The target is an Immunity protein 63 domain-containing protein from Xanthomonadaceae: MCDKLGHEWPLYAVPRHDGSPHVEVSGDQLSYVVTERGSEFERRTTTSQDDLLYWLTSDMVFSLAGHYELNHREAGRDFRRIMFARELELMGRINPAWRERKEAEILDILARHPYRDENEA

The starting binder is a nanobody: QVQLVESGGGLVQAGGTLKLSCAASGSTYSIKVMAWYRQAPGKQRELVASIAASGGTNYADSVKGRFTISKDNAENTLYLRMNSLKPEDTAVYYCKALLARGGLLRWYWGQGTQVTVSS

Folding the sequences together gives this model.
Amino acid sequence: MCDKLGHEWPLYAVPRHDGSPHVEVSGDQLSYVVTERGSEFERRTTTSQDDLLYWLTSDMVFSLAGHYELNHREAGRDFRRIMFARELELMGRINPAWRERKEAEILDILARHPYRDENEA
Amino acid sequence: QVQLVESGGGLVQAGGTLKLSCAASGSTYSIKVMAWYRQAPGKQRELVASIAASGGTNYADSVKGRFTISKDNAENTLYLRMNSLKPEDTAVYYCKALLARGGLLRWYWGQGTQVTVSS
Repeated sequence: MCDKLGHEWPLYAVPRHDGSPHVEVSGDQLSYVVTERGSEFERRTTTSQDDLLYWLTSDMVFSLAGHYELNHREAGRDFRRIMFARELELMGRINPAWRERKEAEILDILARHPYRDENEA
Repeated sequence: QVQLVESGGGLVQAGGTLKLSCAASGSTYSIKVMAWYRQAPGKQRELVASIAASGGTNYADSVKGRFTISKDNAENTLYLRMNSLKPEDTAVYYCKALLARGGLLRWYWGQGTQVTVSS
């Protein structure tokens, strides 16, 4: 899966307490868990392996898109334009259904927080 | 909200080593990408190195092999180890972080730390 992105994907079975996600399994329940400084920050639980893999992949893709934007900045344009486009491209390489899922999430974000060009710092 | 505070700058002779730190404080966003920038007098701010939460790094060509970016995720602290320093590395070094929460994306800048490399 992550080999399609040319990067190693670390999967953690124990907390690292640094904002990285880890996985917990209890019976048929799979949990995506984020801890930071010894405290649990986020937990999402599912019985679907596809959901868990989507969440883990989304976290990695988000970070890769941020790196991409840092190296491909466009002055005068909302930086999220480059980031969101890159997220969709990367998700599409991995799983077309995940691209569609990510696109719906991005459209929801933009409905609440529309692009604002000329906010380049 | 979030503050980035750089430290570890100073005066060093050419060939020397410095380690810069960037401590992130505040609480409302997860940090996903961090970077070091620098600005020499009379020049534009330039990207020096970046690191993603996934561990991926990138370096400017002028510093490859000499500088190392790393992050202590438990401490939310970004480091830049600078070896084999040259006078052209003289600049104010800035930390930059991407925070994301609930669809809100924001880049934050630190206030900078001066690095001066004498010949």

The target's site is largely helical, running from Asp59 to Asn71 and from Phe79 to Phe84, with strand residues Val34, Glu36 and Phe41 and several loops also contributing. Numbering is sequential along each chain, not by an antibody scheme. All structures and binding effects here are computed, and none has been tested experimentally. Each candidate carries one mutation and is compared with the reference, the best design so far.

## Candidate 1: Ser50 to Ala

The binder's Ser50 lies in CDR2. Its contacts are unknown, because the starting design cannot be placed reliably on the target. If only mutations predicted to improve binding are worth making, does Ser50 to Ala qualify?

It doesn't; predicted binding goes down. The placement remains uncertain, so contacts cannot explain the loss.

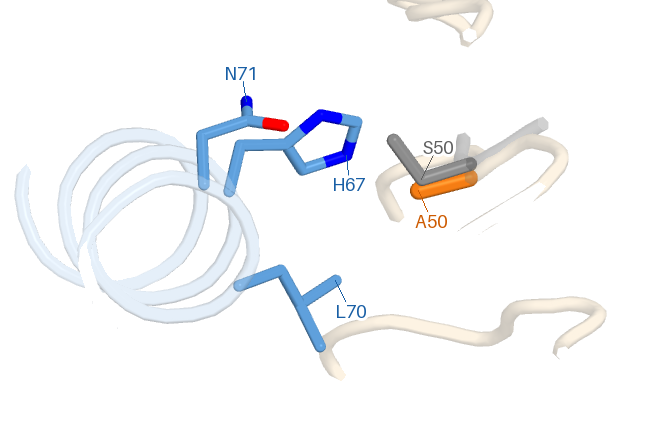
Ser50 to Ala, with the old side chain in gray, the new one in orange and the target's His67, Leu70 and Asn71 in blue. Dashes in these pictures mark polar contacts in a single prediction; only those that persist from model to model count as bonds in the text.

## Candidate 2: Ser30 to Arg

The binder's Ser30, in CDR1, likewise has no dependable contacts to report. Does Ser30 to Arg raise predicted binding?

It does, and this candidate becomes the reference. The nanobody now has a credible pose, with Arg30 forming salt bridges to the target's Glu42 and Asp59, hydrogen bonding to the Gly19 backbone and resting on Val34. A long, positive side chain probably helps locate the binder against this acidic patch.

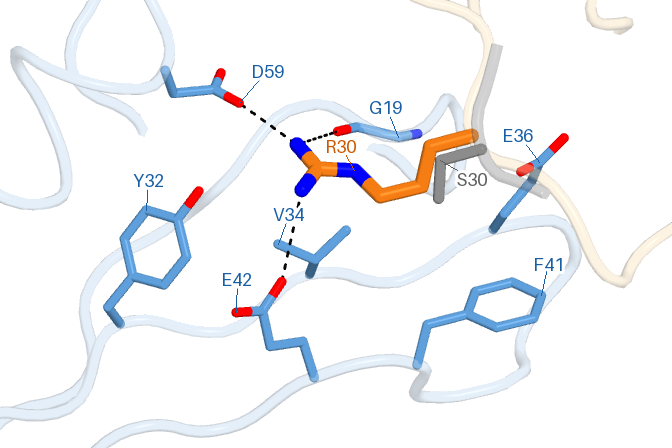
Ser30 to Arg, with target residues including Gly19, Val34, Glu42 and Asp59.

## Candidate 3: Ser54 to Gly

Ser54, in the binder's CDR2, rests against the target's Trp9. With Ser54 to Gly, is predicted binding increased, decreased or unchanged?

Essentially unchanged, so the reference stays. Gly54 only grazes the target's Ser20, and the binder's Arg30 loses its backbone hydrogen bond. Meanwhile, the binder's Lys96 and Leu104 reach the target's Leu70 and His113, respectively, which may offset those losses.

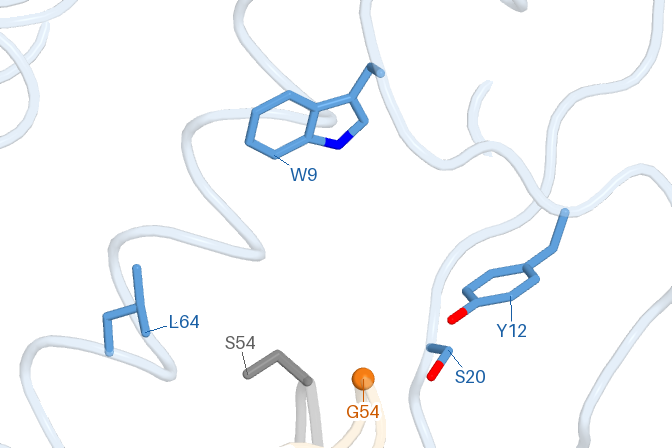
Ser54 to Gly, with the target's Trp9, Tyr12, Ser20 and Leu64.

## Candidate 4: Val33 to Gln

The binder's Val33, in CDR1, sits against Gly66 and His67 on a target helix. Is predicted binding diminished in the Val33 to Gln variant?

Yes, diminished, and the pose becomes unreliable again. Valine's compact, nonpolar shape likely fits this helix face in a way that longer, polar glutamine cannot.

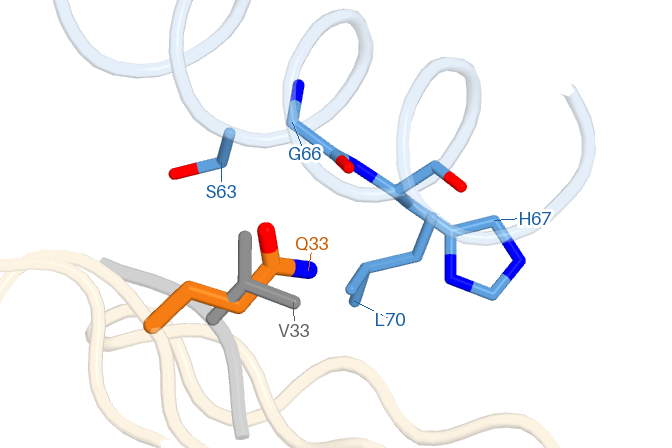
Val33 to Gln, with the target's Ser63, Gly66, His67 and Leu70.

## Candidate 5: Leu105 to Pro

Leu105, in the binder's CDR3, nestles among the target's Phe62, Phe79, Arg80 and Phe84. Is the Leu105 to Pro variant predicted to be a stronger binder?

Yes, much stronger, and it becomes the reference, carrying Arg30 forward. Pro105 keeps those neighbors and adds the target's Met83. Its ring may suit the aromatic cluster while stiffening the loop.

CDR1 also resettles. The binder's Thr28 and the backbone of Tyr29 hydrogen bond to the target's Glu36, and Tyr29 meets Val34. Arg30 gives up the target's Gly19, Val34 and Asp59.

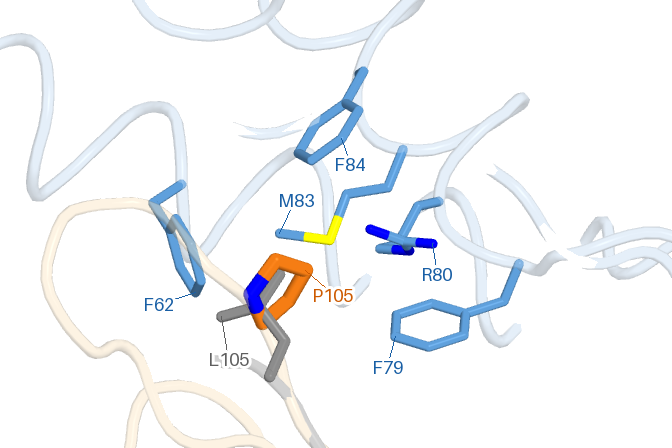
Leu105 to Pro, with the target's Phe62, Phe79, Arg80, Met83 and Phe84.

## Candidate 6: Leu99 to Trp

The binder's Leu99, in CDR3, only brushes the target's Phe62. Does Leu99 to Trp earn a place on a shortlist of predicted improvements?

It doesn't; modeled binding goes down. Trp99 finds no lasting partner, and the binder's Ser50 and Asn58 lose contacts with the target's Asn71. The bulky ring may disturb the binder's seating without adding useful packing.

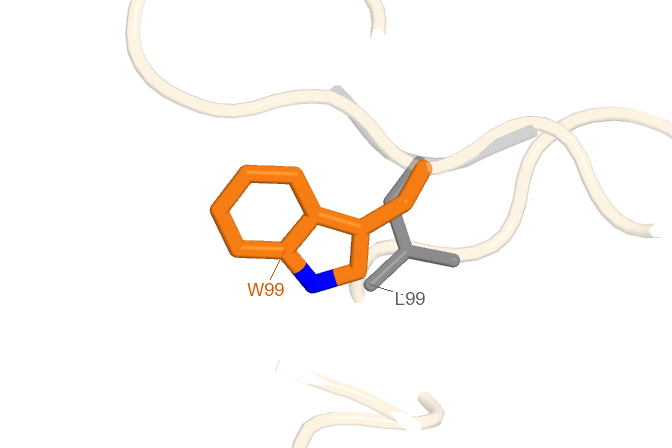
Leu99 to Trp, with no target residue near enough to draw.

## Candidate 7: Lys32 to Arg

Lys32, in the binder's CDR1, forms a salt bridge with the target's Asp59, lies against Phe62 and Ser63, and hydrogen bonds to Ser63 through its backbone. Does Lys32 to Arg raise predicted binding?

It doesn't; it lowers it. Arg32 retains all these interactions, so local contacts do not explain the drop. The binder's Ser50 does lose its hydrogen bond to the target's Asn71, hinting that the broader charged group shifts the fit.

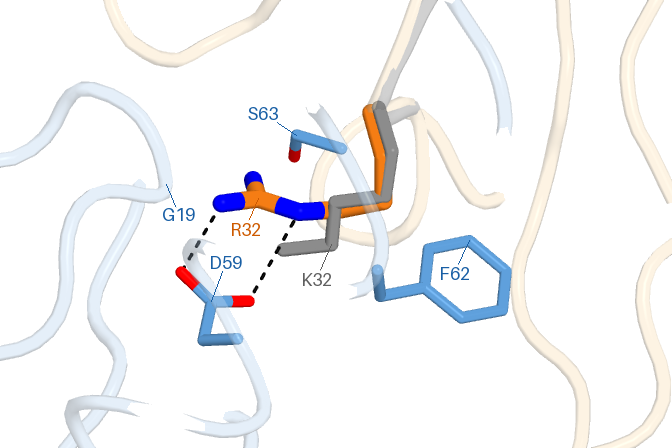
Lys32 to Arg, with the target's Gly19, Asp59, Phe62 and Ser63.

## Candidate 8: Leu98 to Asn

The binder's Leu98, in CDR3, presses against the target's Phe62 and Met83. Would you class predicted binding after Leu98 to Asn as increased, decreased or unchanged?

Decreased, and sharply. Asn98 merely skims the target's Phe62, Phe79 and Met83, and hydrogen bonds to its Ser63 and Asn71 disappear elsewhere. A polar amide is probably a poor substitute for leucine's close fit on this greasy surface.

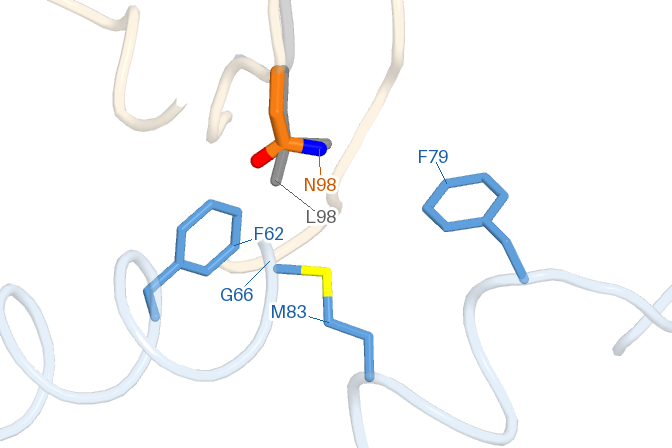
Leu98 to Asn, with the target's Phe62, Gly66, Phe79 and Met83.

## Candidate 9: Gly102 to Arg

Gly102, in the binder's CDR3, makes only glancing contact with the target's Ile109. Does Gly102 to Arg diminish predicted binding?

No, it is about the same, and the reference stays. Arg102 is just as loosely associated with Ile109, suggesting that this position is exposed enough to accept a large side chain without profiting from it.

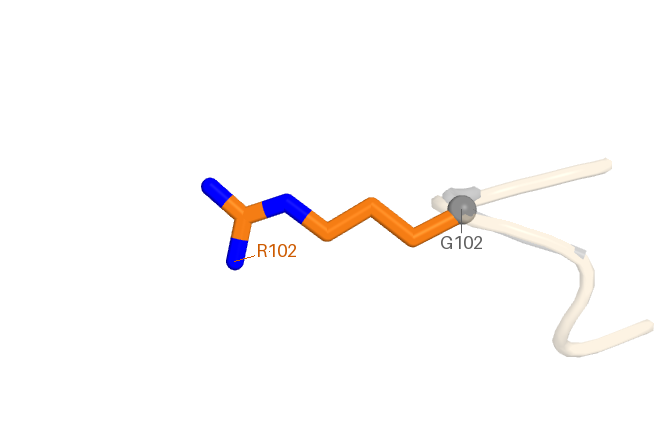
Gly102 to Arg, with no target residue within drawing range.

## Candidate 10: Lys32 to Gln

The reference's Lys32 pairs with the target's Asp59 and touches Phe62 and Ser63. Is the Lys32 to Gln variant expected to bind more strongly?

No, it is predicted to be a weaker binder. Gln32 keeps the packing and backbone hydrogen bond, but a neutral amide cannot form the salt bridge. New interactions elsewhere, including the binder's Arg30 pairing with the target's Glu42, apparently fail to compensate. Charge likely matters, although the arginine result suggests that shape does too.

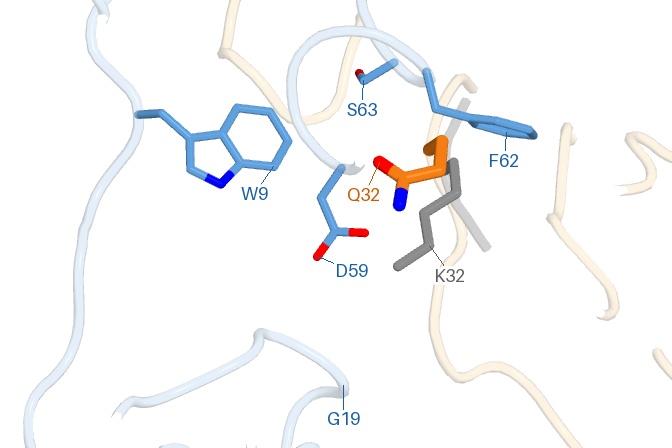
Lys32 to Gln, with target residues including Asp59, Phe62 and Ser63.

## Candidate 11: Tyr29 to Arg

The binder's Tyr29, in CDR1, covers the target's Val34, Glu36 and Phe41, with a backbone hydrogen bond to Glu36. On a budget limited to predicted gains, does Tyr29 to Arg qualify?

It doesn't; computed binding falls. Arg29 keeps the backbone bond and the Phe41 contact but no longer lies against Val34 or Glu36, and it forms no salt bridge. A flat aromatic ring seems to cover this strand surface better than a flexible, charged chain.

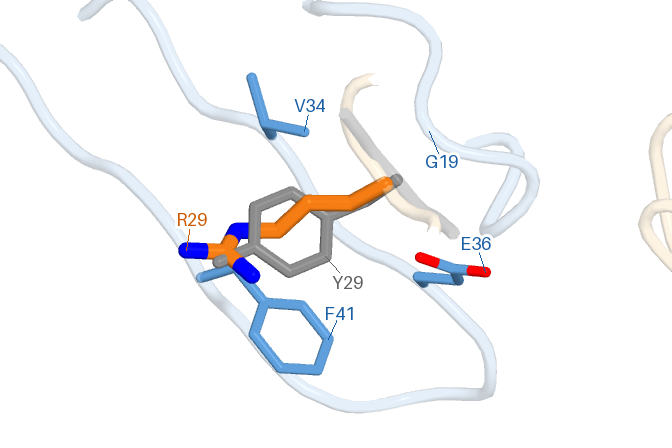
Tyr29 to Arg, with the target's Gly19, Val34, Glu36 and Phe41.

## Candidate 12: Lys32 to Leu

The binder's Lys32 offers a charged tip to the target's Asp59 and also lies along Phe62 and Ser63. Does Lys32 to Leu raise predicted binding?

It doesn't; it lowers it greatly. Leu32 preserves the packing and backbone bond but loses the salt bridge. The binder's Arg30 takes over Asp59, yet also approaches the target's like-charged Arg44, while the binder's Tyr29, Val33 and Ser50 each shed a contact. Taken together, the substitutions suggest that this position needs both lysine's charge and its slender shape.

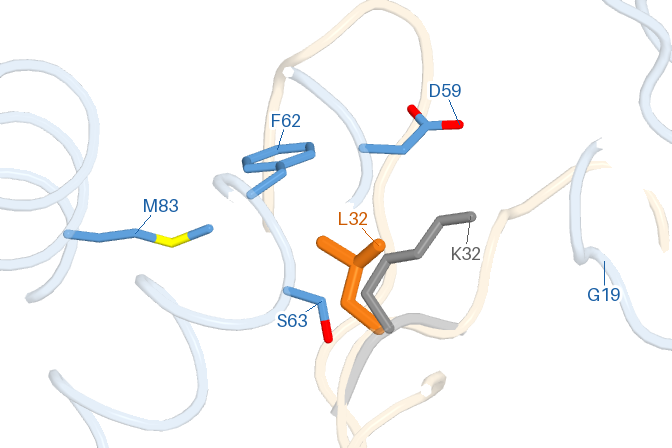
Lys32 to Leu, with target residues including Asp59, Phe62, Ser63 and Met83.

## Candidate 13: Gly103 to Asn

Gly103, in the binder's CDR3, lightly touches the target's Phe62, Phe84 and Ile109. Does Gly103 to Asn leave predicted binding increased, decreased or unchanged?

Roughly unchanged, so it is not carried forward. Asn103 hydrogen bonds to the target's Lys102 and Glu105 and leans on Glu105 and Ile109. Such bonds at the edge of an interface may do little more than replace bonds to water.

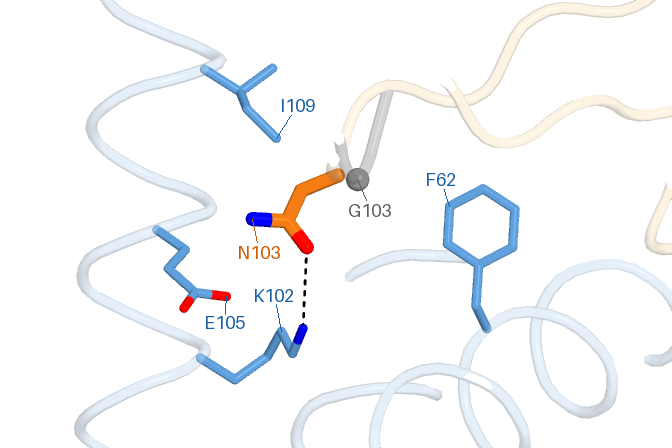
Gly103 to Asn, with the target's Phe62, Lys102, Glu105 and Ile109.

## Candidate 14: Leu98 to Phe

In the reference, Leu98 fits against the target's Phe62 and Met83. Is predicted binding diminished by Leu98 to Phe?

Yes, greatly diminished. Phe98 keeps those partners and reaches the target's Gly66, but the binder's Lys32 and Ala53 lose their backbone bonds to Ser63, and its Ser50 lets go of Asn71. The larger ring probably props the surfaces apart. Alongside the asparagine result, this suggests that size matters here as well as hydrophobicity.

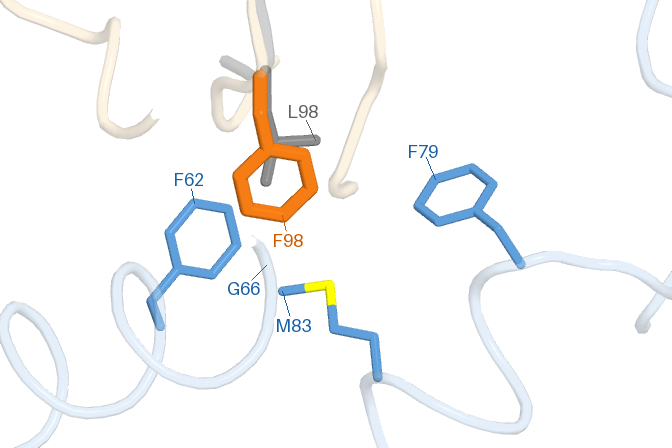
Leu98 to Phe, with the target's Phe62, Gly66, Phe79 and Met83.

## Candidate 15: Ser50 to Ala

In the current reference, the binder's Ser50 hydrogen bonds to the target's His67 and Asn71. Is Ser50 to Ala predicted to give a stronger binder in this setting?

No, the model makes it a weaker one. Without a hydroxyl, Ala50 loses these bonds and only brushes the target's His67 and Leu70. The binder's Asn58 picks up His67, but backbone bonds to the target's Ser63 also vanish. The hydroxyl likely helps hold CDR2 against the helix.

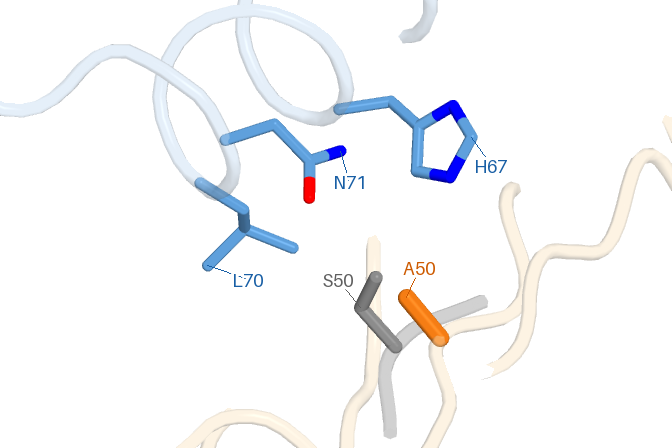
Ser50 to Ala, with the target's His67, Leu70 and Asn71.

## Candidate 16: Val33 to Ala

The binder's Val33 now rests on the target's Ser63, Gly66 and His67. If a mutation must improve predicted binding to be kept, does Val33 to Ala qualify?

It doesn't; predicted binding drops. Ala33 makes no lasting contact, and the binder's Ser50 loses its bond to the target's Asn71. With alanine apparently too short and glutamine too long or polar, valine seems well matched to this space.

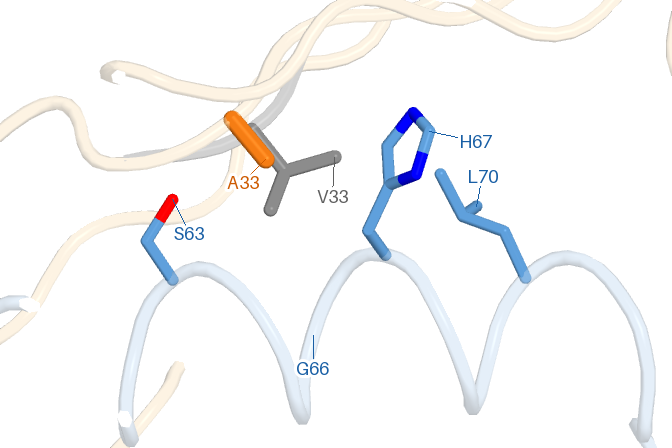
Val33 to Ala, with the target's Ser63, Gly66, His67 and Leu70.

## What the target wants

The best design is candidate 5, which combines Ser30 to Arg with Leu105 to Pro. It has a confidently modeled interface and far better predicted binding than the start.

Its sequence is: QVQLVESGGGLVQAGGTLKLSCAASGSTYRIKVMAWYRQAPGKQRELVASIAASGGTNYADSVKGRFTISKDNAENTLYLRMNSLKPEDTAVYYCKALLARGGLPRWYWGQGTQVTVSS

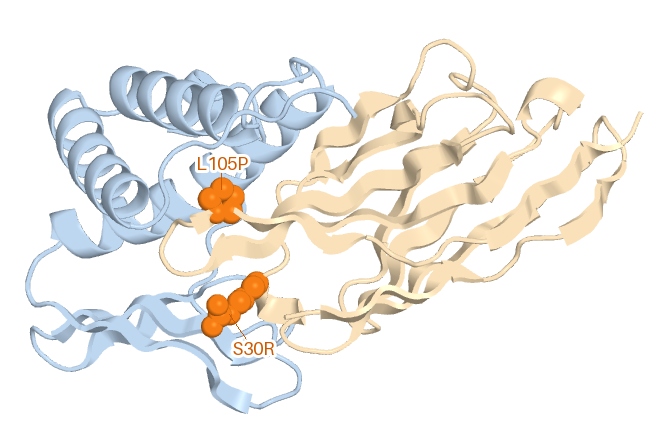
The final complex, with the target in pale blue, the binder in pale orange and the mutated side chains as orange spheres.

The predictions favor closely fitted, nonpolar CDR3 side chains on the target's hydrophobic patch around Phe62, Phe79, Met83 and Phe84: proline at binder position 105 and leucine at 98. Along the target's Asp59 to Asn71 helix, they favor lysine at binder position 32, valine at 33 and serine's hydroxyl at 50. On the target's strand surface, they favor the binder's Tyr29 ring, with Thr28 bonding to the target's Glu36. The binder's Arg30 helped establish a pose, though it has no steady contact in the final model.

The predictions argue against a polar or bulkier residue at binder position 98, tryptophan at 99, arginine at 29, lengthening or trimming Val33, removing the Ser50 hydroxyl, and replacing Lys32, even with arginine. Binder positions 54, 102 and 103 tolerate the mutations tried, but offer no predicted gain.